Supplementary Note: Sequential substitutions in a nanobody against a lasso peptide biosynthesis B2 protein

Target, lasso peptide biosynthesis B2 protein from Cohnella (possibly one domain of it): MTARGWIAFWRRPREKRKLMLEALVFLAWARVMKLLPFSRLKLTFGQPMAETARVHDLAQERLIRGISEAVRVMSRHTLWESQCLVQALAARRMLERRHLDSTLYLGTAKDKMGNLIAHAWLRSGTIYLTGGQERLLFTTVACFGSEREAVGK
Starting binder, a nanobody of 121 residues: QVQLQESGGGLVQAGGSLRLSCAASRSIPNVLVMNWYRQPPGMQRELVATIFDPGTLNYADSVKGRFTISRDRARNTVYLQMNSLKPEDTGVYYCNAIPVDMEDMSLLVYWGQGTQVTVSS

Co-folded model of the target and the binder:
């Protein structure tokens, strides 16, 4: 992290600093999942083929947007390149700790060169936390729901 | 390097059946999802069926109840059983796999070359 990065970090309110440090932890956690068997990684994806509700929750909107910003900002300051899947999993873990629902999407598209690419993005309620800007360029091929009150699901 | 190859397409009369196969040249590690797509003449490629691990399946509304996706891990092959075929099912059918590259946590994409299915009236 650069000297300018440290100054900007300390100028932020305490609540944002806490979210940023948490985001760094979970970006690291998501990155090190590569050291575990794939079966362990799949446990973090949630219920296949399930989408959580698209409910606008004003009470939680600020928190969800704060998590989104924290993951986005901190992904630029890690020592490794944070892939879209890593960012989505980190954001999902932060949402789960706060009992907030989320849906992880996977999609495919062609890039400008004609090469086939895949993308992952995350939604909670009506808010897309990671990867949402690019989602319209992709055809959705899978989704994974996570409901912390997932009684009977 | 993994190669996917579709087979089993052909010409069939409406109401008939075909079974498509998508063979992988070797076992694909860490697969999140495998799909069948189709591209009707003059149209964009559309999703037909999806399989997540052996127990979770999804189908497009237009084929639900008529098509069945399955996977034989021992043969590294994904199947699409197509029953009660309609002329609207005509197109090139592609298989697709999306694994995770666990070295860097990136998503990979593999596509087959496609197999033609033609359903006559």
């Amino acid at each position: 992290m650069t000297a300018r990065g440290w100054i900007a970090f300390w100028r932020r309110p305490r609540e944002k600093r806490k979210l940023m440090l948490e985001a760094l932890v979970f970006l690291a956690w998501a990155r090190v999942m590569k050291l575990l068997p794939f079966s362990r990684l799949k446990l973090t994806f949630g219920q296949p083929m399930a989408e959580t509700a698209r409910v606008h929750d004003l009470a939680q909107e600020r928190l969800i947007r704060g998590i989104s910003e924290a993951v986005r900002v901190m992904s630029r300051h890690t020592l490794w390149e944070s892939q879209c899947l890593v960012q989505a999993l980190a954001a999902r873990r932060m949402l789960e700790r706060r009992h907030l629902d989320s849906t992880l999407y996977l999609g495919t598209a062609k890039d400008k060169m004609g090469n086939l690419i895949a993308h992952a993005w995350l939604r909670s309620g009506t808010i897309y936390l990671t990867g949402g800007q690019e989602r319209l360029l992709f055809t959705t091929v899978a989704c994974f729901g996570s409901e912390r009150e997932a009684v009977g699901k | 390097q993994v190669q996917l190859q579709e087979s089993g397409g052909g010409l069939v009369q409406a109401g008939g059946s075909l079974r498509l196969s998508c063979a992988a040249s070797r076992s694909i590690p860490n697969v999140l999802v495998m799909n069948w797509y189709r591209q009707p003449p003059g149209m964009q490629r559309e999703l037909v069926a999806t399989i997540f691990d052996p127990g979770t399946l999804n189908y497009a509304d237009s084929v639900k109840g008529r098509f069945t996706i399955s996977r034989d891990r021992a043969r590294n092959t994904v199947y699409l059983q197509m029953n009660s075929l309609k002329p609207e099912d005509t197109g090139v059918y592609y298989c697709n796999a999306i694994p995770v590259d666990m070295e860097d946590m990136s998503l990979l994409v593999y596509w087959g070359q496609g197999t033609q299915v033609t359903v006559s009236s």

B2 proteins take part in maturing lasso peptides by removing the leader segment from the precursor. Both chains are numbered sequentially, so binder positions do not follow an antibody numbering scheme. All structures here are computed, and the effect of each sequence change is inferred from a structure prediction model's own judgement of the interface, not from a binding measurement.

The modelled site on the target has three parts. Helical residues supply a greasy patch with positive charge at its border: Lys34, Phe38, Leu41, Lys42, Phe45, Leu85 and Val86. Strand residues Leu106 to Thr108, Asn115 to Ala120 and Val141 to Phe144 offer small and hydrophobic side chains along with backbone polar groups. A loop adds Pro48 and Met49. In the starting pose, binder CDR1 residues Asn30 and Leu32 lie against Phe38, and Leu32 also reaches Phe45 and Leu106. In CDR2, Phe52 covers Pro48, Met49, Ala142 and Phe144, while Asp53 forms a salt bridge with Lys42. The long CDR3 runs from Ile98 to Val109 across helices and strands. Each candidate below is compared with the running best at that point.

1. Candidate 1 combines the substitutions Val31Tyr and Val33Ala in CDR1 with Ser106Gly in CDR3. It underperforms the starting design in silico by a wide margin. Beforehand, Val31 only grazes target Phe38, Val33 lies loosely near Val141 and Ala142, and Ser106 rests on Gln83. Afterwards the model offers no placement reliable enough to read contacts from. Losing side-chain bulk at two positions may contribute, but the three changes cannot be separated. The starting design remains the running best.

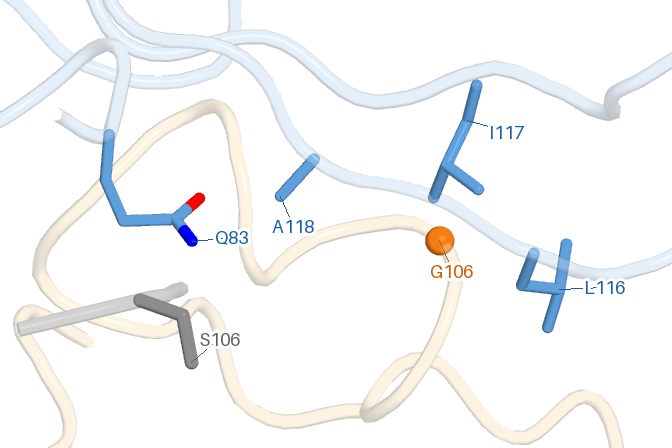
Close-up of Ser106Gly laid onto the earlier pose, with the old side chain in gray, the new one in orange and target residues Gln83, Leu116, Ile117 and Ala118 in blue. Only one of the repeated predictions is pictured each time, with dashes for its possible hydrogen bonds; some don't hold up in repeat predictions, and the text doesn't count them.

2. Candidate 2 carries Leu32Trp and Asn35Ile in CDR1 and Met102Asp in CDR3. In the prediction it comes out far behind. Leu32 starts out filling a space between target Phe38, Phe45 and Leu106, Asn35 is a light neighbor of Val141, and Met102 covers Lys34, Phe38 and Leu41. With the substitutions in place, the binder's position is no longer predicted dependably. One plausible factor is that aspartate gives up the hydrophobic cover methionine provides, though either of the other changes could matter as much. None is carried forward.

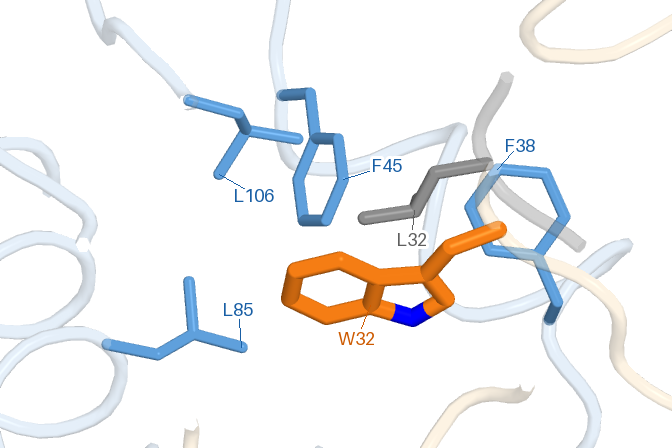
Close-up of Leu32Trp with target residues Phe38, Phe45, Leu85 and Leu106.

3. Candidate 3 makes one substitution, Leu32Val, in CDR1. The result is again far behind the running best in silico. Leucine at this position touches Phe38, Phe45 and Leu106 of the target; with valine, the model finds no trustworthy pose. Because nothing else changes, the drop belongs to this position. Valine is equally greasy but shorter, so the likely problem is lost reach into the pocket. Leu32 stays.

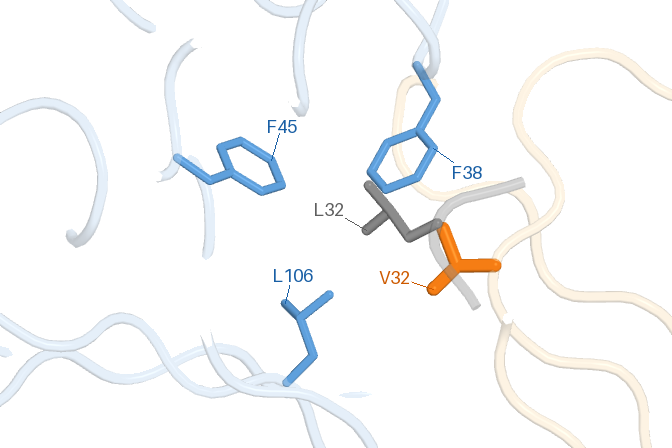
Close-up of Leu32Val with target residues Phe38, Phe45 and Leu106.

4. Candidate 4 pairs Asn58Trp in CDR2 with Pro99Ala in CDR3. It outperforms the running best in silico and replaces it, so both substitutions are carried forward. Residue 58 lies against target Met49 before and after, and tryptophan offers a larger aromatic surface there. Residue 99 has no lasting contact in either form, yet its neighbor Ile98 now also meets Leu106. Alanine is less rigid than proline and may let the loop settle differently, but the pair leaves the credit undivided.

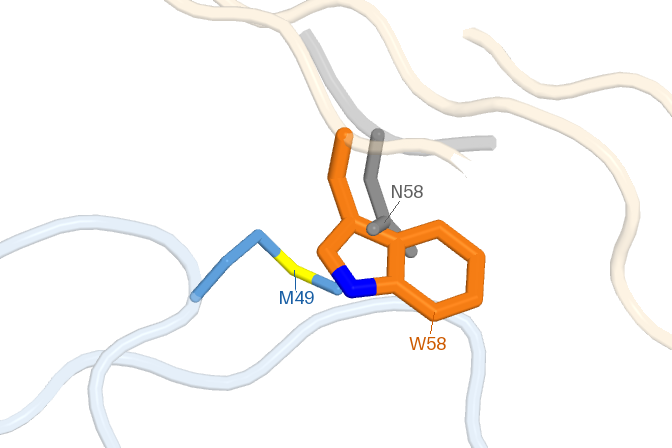
Close-up of Asn58Trp with target residue Met49.

5. Candidate 5 tests Leu108Gln, near the end of CDR3. It finishes level with the running best in the prediction. Neither leucine nor glutamine at this position holds a stable contact with the target, and the rest of the interface is unchanged. That fits a side chain outside the interface, where swapping a greasy group for a polar one costs little. The running best keeps Leu108.

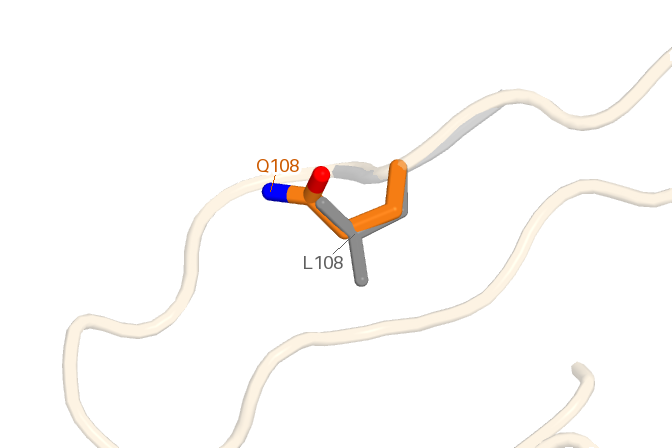
Close-up of Leu108Gln, where no target residue is close enough to be drawn.

6. Candidate 6 brings together Asn30Trp in CDR1 and Leu107Ile in CDR3. This one underperforms in silico. Residue 30 still touches target Phe38 as tryptophan. Residue 107 shifts from Ala118, His119 and Ala120 to a set made of Leu85, Leu106, Ala118 and Ala120. Elsewhere, Leu32 loses Leu106, while Val33 and Phe52 both lose Ala142. The new local contacts may therefore come at the expense of the CDR1 and CDR2 fit, with no way to tell which substitution is responsible. Neither is kept.

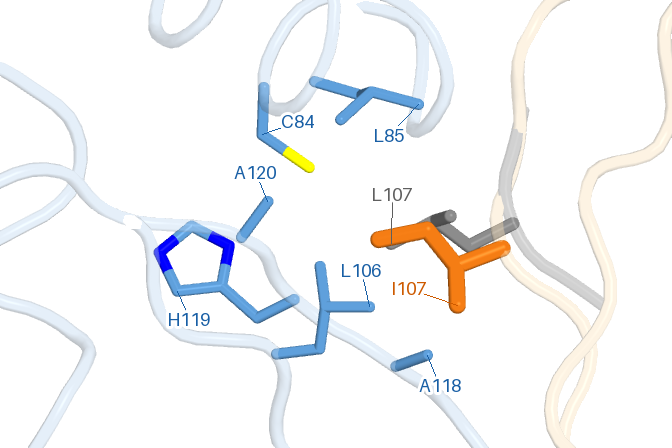
Close-up of Leu107Ile with target residues Cys84, Leu85, Leu106, Ala118, His119 and Ala120.

7. Candidate 7 consists of Met105Leu in CDR3. The prediction places it even with the running best. Methionine here lies over target Lys34, Leu41 and Val86; leucine keeps Lys34 and Val86 but trades Leu41 for Arg31. Both are hydrophobic and similar in size, which probably explains why the exchange is neutral. Met105 remains in the running best.

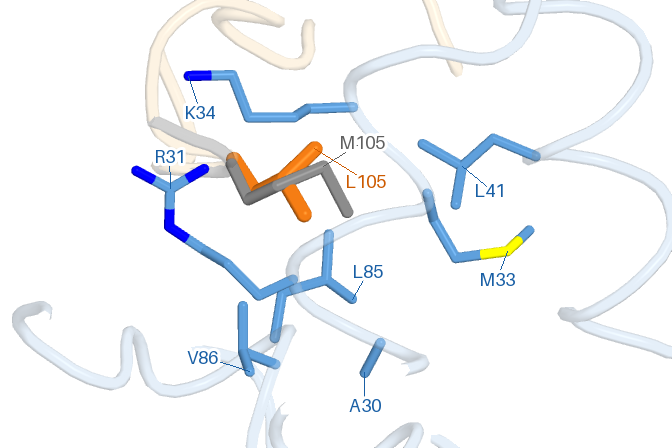
Close-up of Met105Leu with target residues Ala30, Arg31, Met33, Lys34, Leu41, Leu85 and Val86.

8. Candidate 8 joins Phe52Tyr and Trp58Asn in CDR2 with Met102Arg in CDR3. It comes out ahead in the prediction, and all three substitutions enter the running best, which still has Ala99. Tyr52 keeps every contact of Phe52 and adds a hydrogen bond to the backbone of target Cys143. Asn58, the starting residue restored, still meets Met49. Arg102 gives up Phe38 but hydrogen-bonds to the backbone of Met33, Lys34 and Leu36. Thr50 also gains a bond to the backbone of Val141, and Asn96 now meets Leu116. Against this, Arg45 comes near the like-charged Lys110, and Ile98 and Val109 each lose a contact. Added polar bonding is a reasonable explanation, shared among the changes.

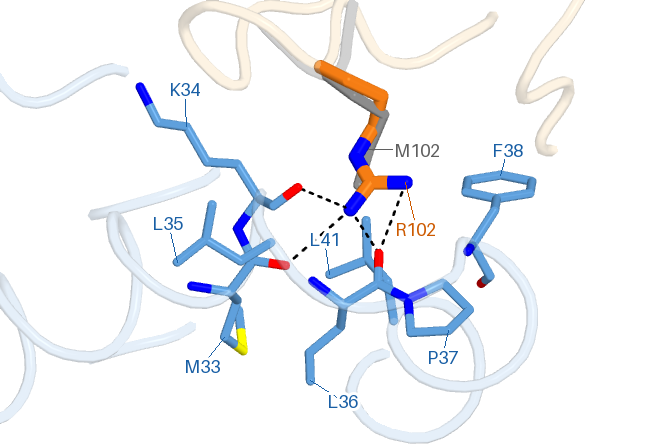
Close-up of Met102Arg with target residues Met33, Lys34, Leu35, Leu36, Pro37, Phe38 and Leu41.

9. Candidate 9 changes CDR1 through Pro29Asp. It underperforms the running best in silico. Position 29 has no stable target contact with either residue, so any effect must be indirect. Asn35 and Leu47 both lose Val141, whereas Ile98 gains that residue, Val109 regains Thr108, and Arg45 moves away from Lys110. This mixed exchange does not clearly account for the result. Replacing a rigid, neutral proline with a charged residue may disturb the loop. Pro29 is retained.

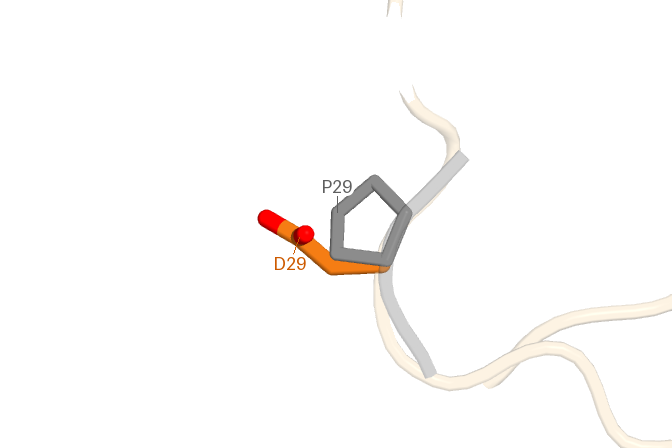
Close-up of Pro29Asp, where no target residue is close enough to be drawn.

10. Candidate 10 couples Asn58Ile in CDR2 with Arg102Leu in CDR3. In silico it falls far behind. Isoleucine at 58 still touches target Met49. At 102, however, the hydrogen bonds to the backbone of Met33, Lys34 and Leu36 vanish, as does the Leu41 contact, leaving only Lys34. Leucine cannot form side-chain hydrogen bonds, so this loss is a likely contributor, although Asn35 and Leu47 also part from Val141 and the two substitutions are not tested separately. Asn58 and Arg102 stay.

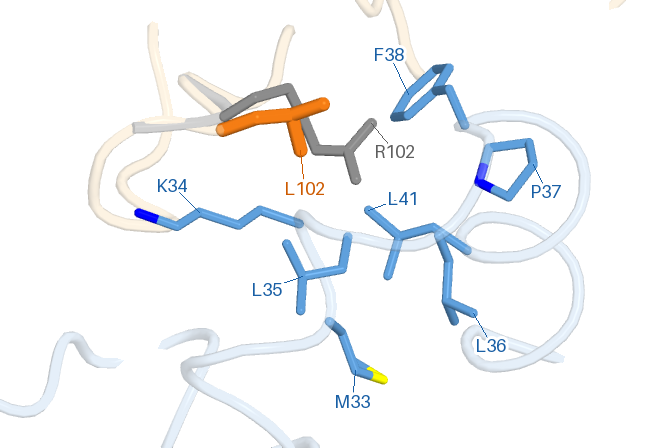
Close-up of Arg102Leu with target residues Met33, Lys34, Leu35, Leu36, Pro37, Phe38 and Leu41.

11. Candidate 11 contains Tyr52Ser in CDR2 and Asp104Glu in CDR3. It comes out behind the running best in the prediction. Tyrosine covers target Pro48, Met49, Ala142 and Phe144 and bonds to the backbone of Cys143; serine retains only faint proximity to Pro48 and Met49. Residue 104 stays at the margin near Gln83 in both forms. A new salt bridge from Glu103 to Lys34 does not make up the difference. Serine is probably too small to replace the aromatic ring, though the paired change prevents a firm assignment. Neither is adopted.

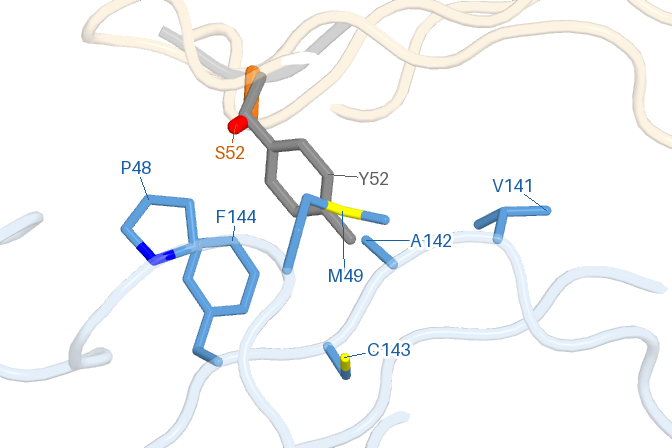
Close-up of Tyr52Ser with target residues Pro48, Met49, Val141, Ala142, Cys143 and Phe144.

12. Candidate 12 includes Met34Glu in CDR1, with Asp101Arg and Glu103Ala in CDR3. The running best outperforms it in silico. Residues 34 and 101 have no lasting target contact before or after. Residue 103 keeps its hydrogen bond to Lys34, since the binder's backbone makes it, not the side chain. The visible losses are Thr50's bond to the backbone of Val141 and Asn96's contact with Leu116. How the substitutions cause these distant changes is not evident from the contacts. All three are dropped.

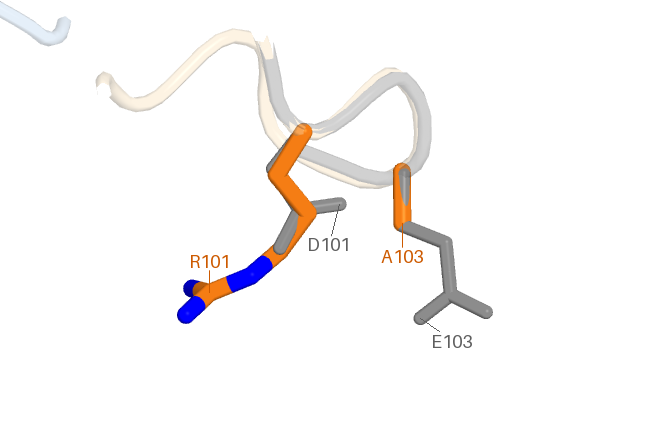
Close-up of Glu103Ala and Asp101Arg, where no target residue is close enough to be drawn.

13. Candidate 13 unites Asn30Gly in CDR1, Leu57Thr in CDR2 and Glu103Ala in CDR3. Its prediction is behind the running best. Glycine at 30 leaves only a marginal approach to target Phe38, and threonine at 57 ends a light touch on Met49. Residue 103 again holds Lys34 through its backbone. Arg102 picks up Phe38, but Asn35 loses Val141, Thr50 loses its bond to that residue's backbone, and Thr56 loses Pro48. Less side-chain surface at 30 and 57 may be part of the cause. The running best is unchanged.

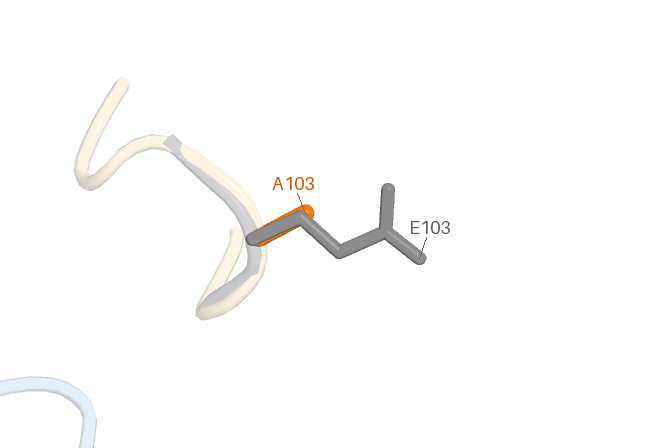
Close-up of Glu103Ala, where no target residue is close enough to be drawn.

14. Candidate 14 features Leu32Glu in CDR1 and Asp53Tyr in CDR2. It underperforms by a large margin in silico. Glu32 forms a salt bridge with target Lys42 and still touches Phe45, but Phe38 and Leu106 are lost. Tyr53 newly covers Phe38 and Lys42 and makes a backbone hydrogen bond to Lys42. Contacts of Leu47, Asn96 and Ile98 with the strands also disappear. A charged group is likely a poor exchange for leucine in such greasy surroundings, even with a salt bridge, but the pair is not resolved. Leu32 and Asp53 remain.

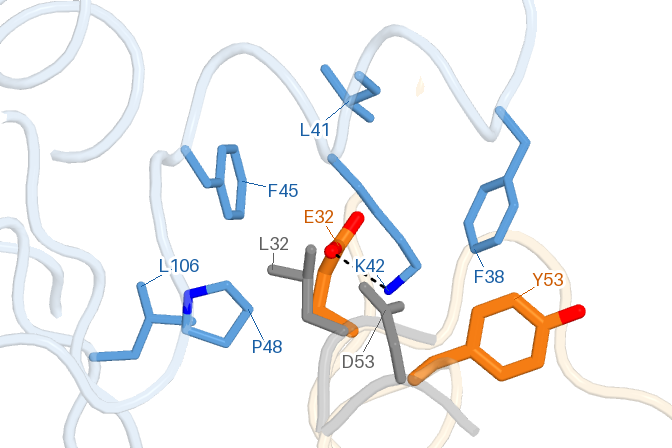
Close-up of Leu32Glu and Asp53Tyr with target residues Phe38, Leu41, Lys42, Phe45, Pro48 and Leu106.

15. Candidate 15 introduces Pro54Gly in CDR2. It comes out ahead in the prediction and becomes the running best, now with Gly54. Residue 54 itself has no stable target contact in either form. Next to it, Asp53 now lies against Lys42, and Arg45 is no longer close to Lys110. Glycine is more flexible than proline, which may let the loop bring Asp53 closer to its oppositely charged partner.

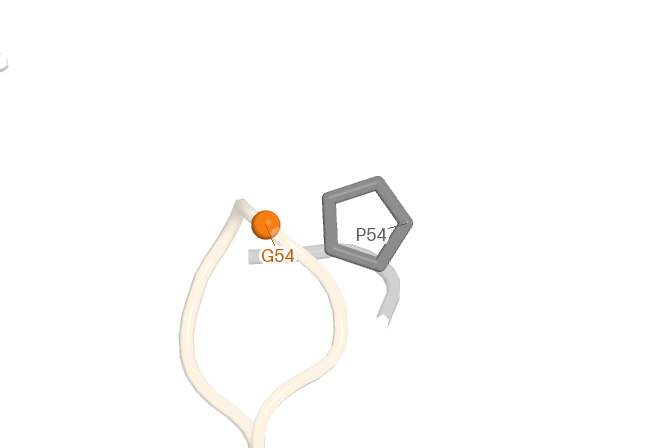
Close-up of Pro54Gly, where no target residue is close enough to be drawn.

16. Candidate 16 assembles Val33Met in CDR1 with Tyr52Leu and Asn58Asp in CDR2. The outcome in silico is behind the running best. Met33 extends its contacts from target Ala142 to Leu106 and Val141 as well. Leu52 keeps Pro48, Met49 and Phe144 but loses Ala142 and the bond to the backbone of Cys143. Asp58 still meets Met49. Meanwhile Leu32 loses Leu106, Asn35 and Leu47 lose Val141, and Arg45 returns to the vicinity of Lys110. The missing tyrosine hydrogen bond may matter, but the effects are entangled. No substitution is retained.

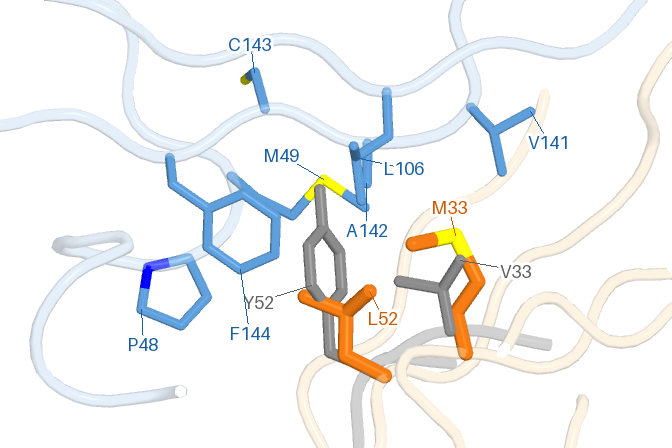
Close-up of Tyr52Leu and Val33Met with target residues Pro48, Met49, Leu106, Val141, Ala142, Cys143 and Phe144.

17. Candidate 17 replaces one CDR3 residue, Asp104Tyr. It draws level with the running best in the prediction. Aspartate sits at the fringe near target Gln83, and tyrosine is just as peripheral near Arg31 and Val86. Around it, Met105 exchanges Val86 for Arg31, Leu107 adds Leu85, and Glu103 loses its backbone hydrogen bond to Lys34. These gains and losses may roughly cancel. Asp104 is kept.

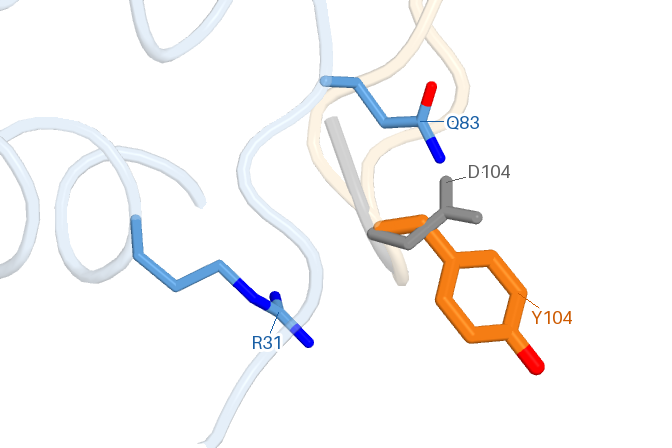
Close-up of Asp104Tyr with target residues Arg31 and Gln83.

The overall best is therefore candidate 15, which differs from the starting design by Phe52Tyr, Pro54Gly, Pro99Ala and Met102Arg. It outperforms that design in silico by a large margin, with a confidently predicted interface. In its pose Asp53 holds a salt bridge with Lys42, and Arg45 hydrogen-bonds to Thr108.

Final binder: QVQLQESGGGLVQAGGSLRLSCAASRSIPNVLVMNWYRQPPGMQRELVATIYDGGTLNYADSVKGRFTISRDRARNTVYLQMNSLKPEDTGVYYCNAIAVDREDMSLLVYWGQGTQVTVSS

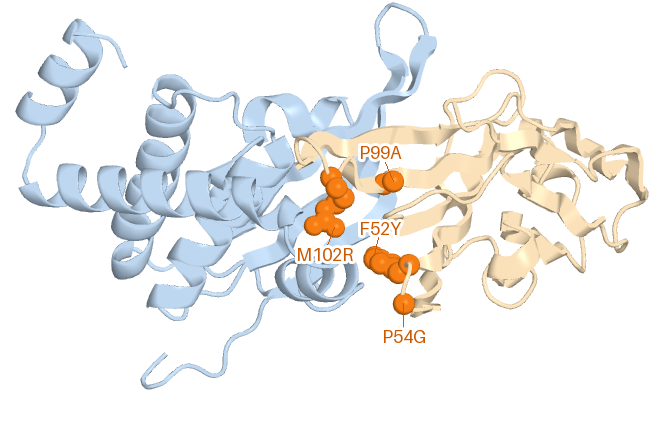
The whole final complex, with the target in pale blue, the binder in pale orange and the side chains that differ from the start as orange spheres.

What this target wants from a binder, as far as the predictions favor it, is a greasy center framed by well-placed polar groups. Position 32 calls for leucine, set among Phe38, Phe45 and Leu106: valine alone is costly, and tryptophan and glutamate both appear in candidates that fall far behind. Position 52 favors a large aromatic residue over Pro48, Met49 and Phe144. Tyrosine adds a bond to the backbone of Cys143, while serine and leucine occur only in weaker combinations. At 102, arginine suits the polar backbone at Met33, Lys34 and Leu36; candidates with aspartate or leucine there do much worse, always alongside other changes.

Position 105 needs a medium-sized hydrophobic side chain, and methionine and leucine serve equally. Position 58 is less decisive, since asparagine and tryptophan both occur in improved designs and every residue tried there touches Met49. Aspartate at 53 is well matched to Lys42. Residues without direct contact still count: glycine is favored over proline at 54, whereas proline is favored over aspartate at 29. Alanine at 99 belongs to an improved pair, so its own share is unknown. Positions 104 and 108 tolerate the single changes tried. The main things to avoid are shortening or charging residue 32, stripping the aromatic ring from 52, and removing the polar reach of 102, with the last two lessons less certain because no candidate isolates them.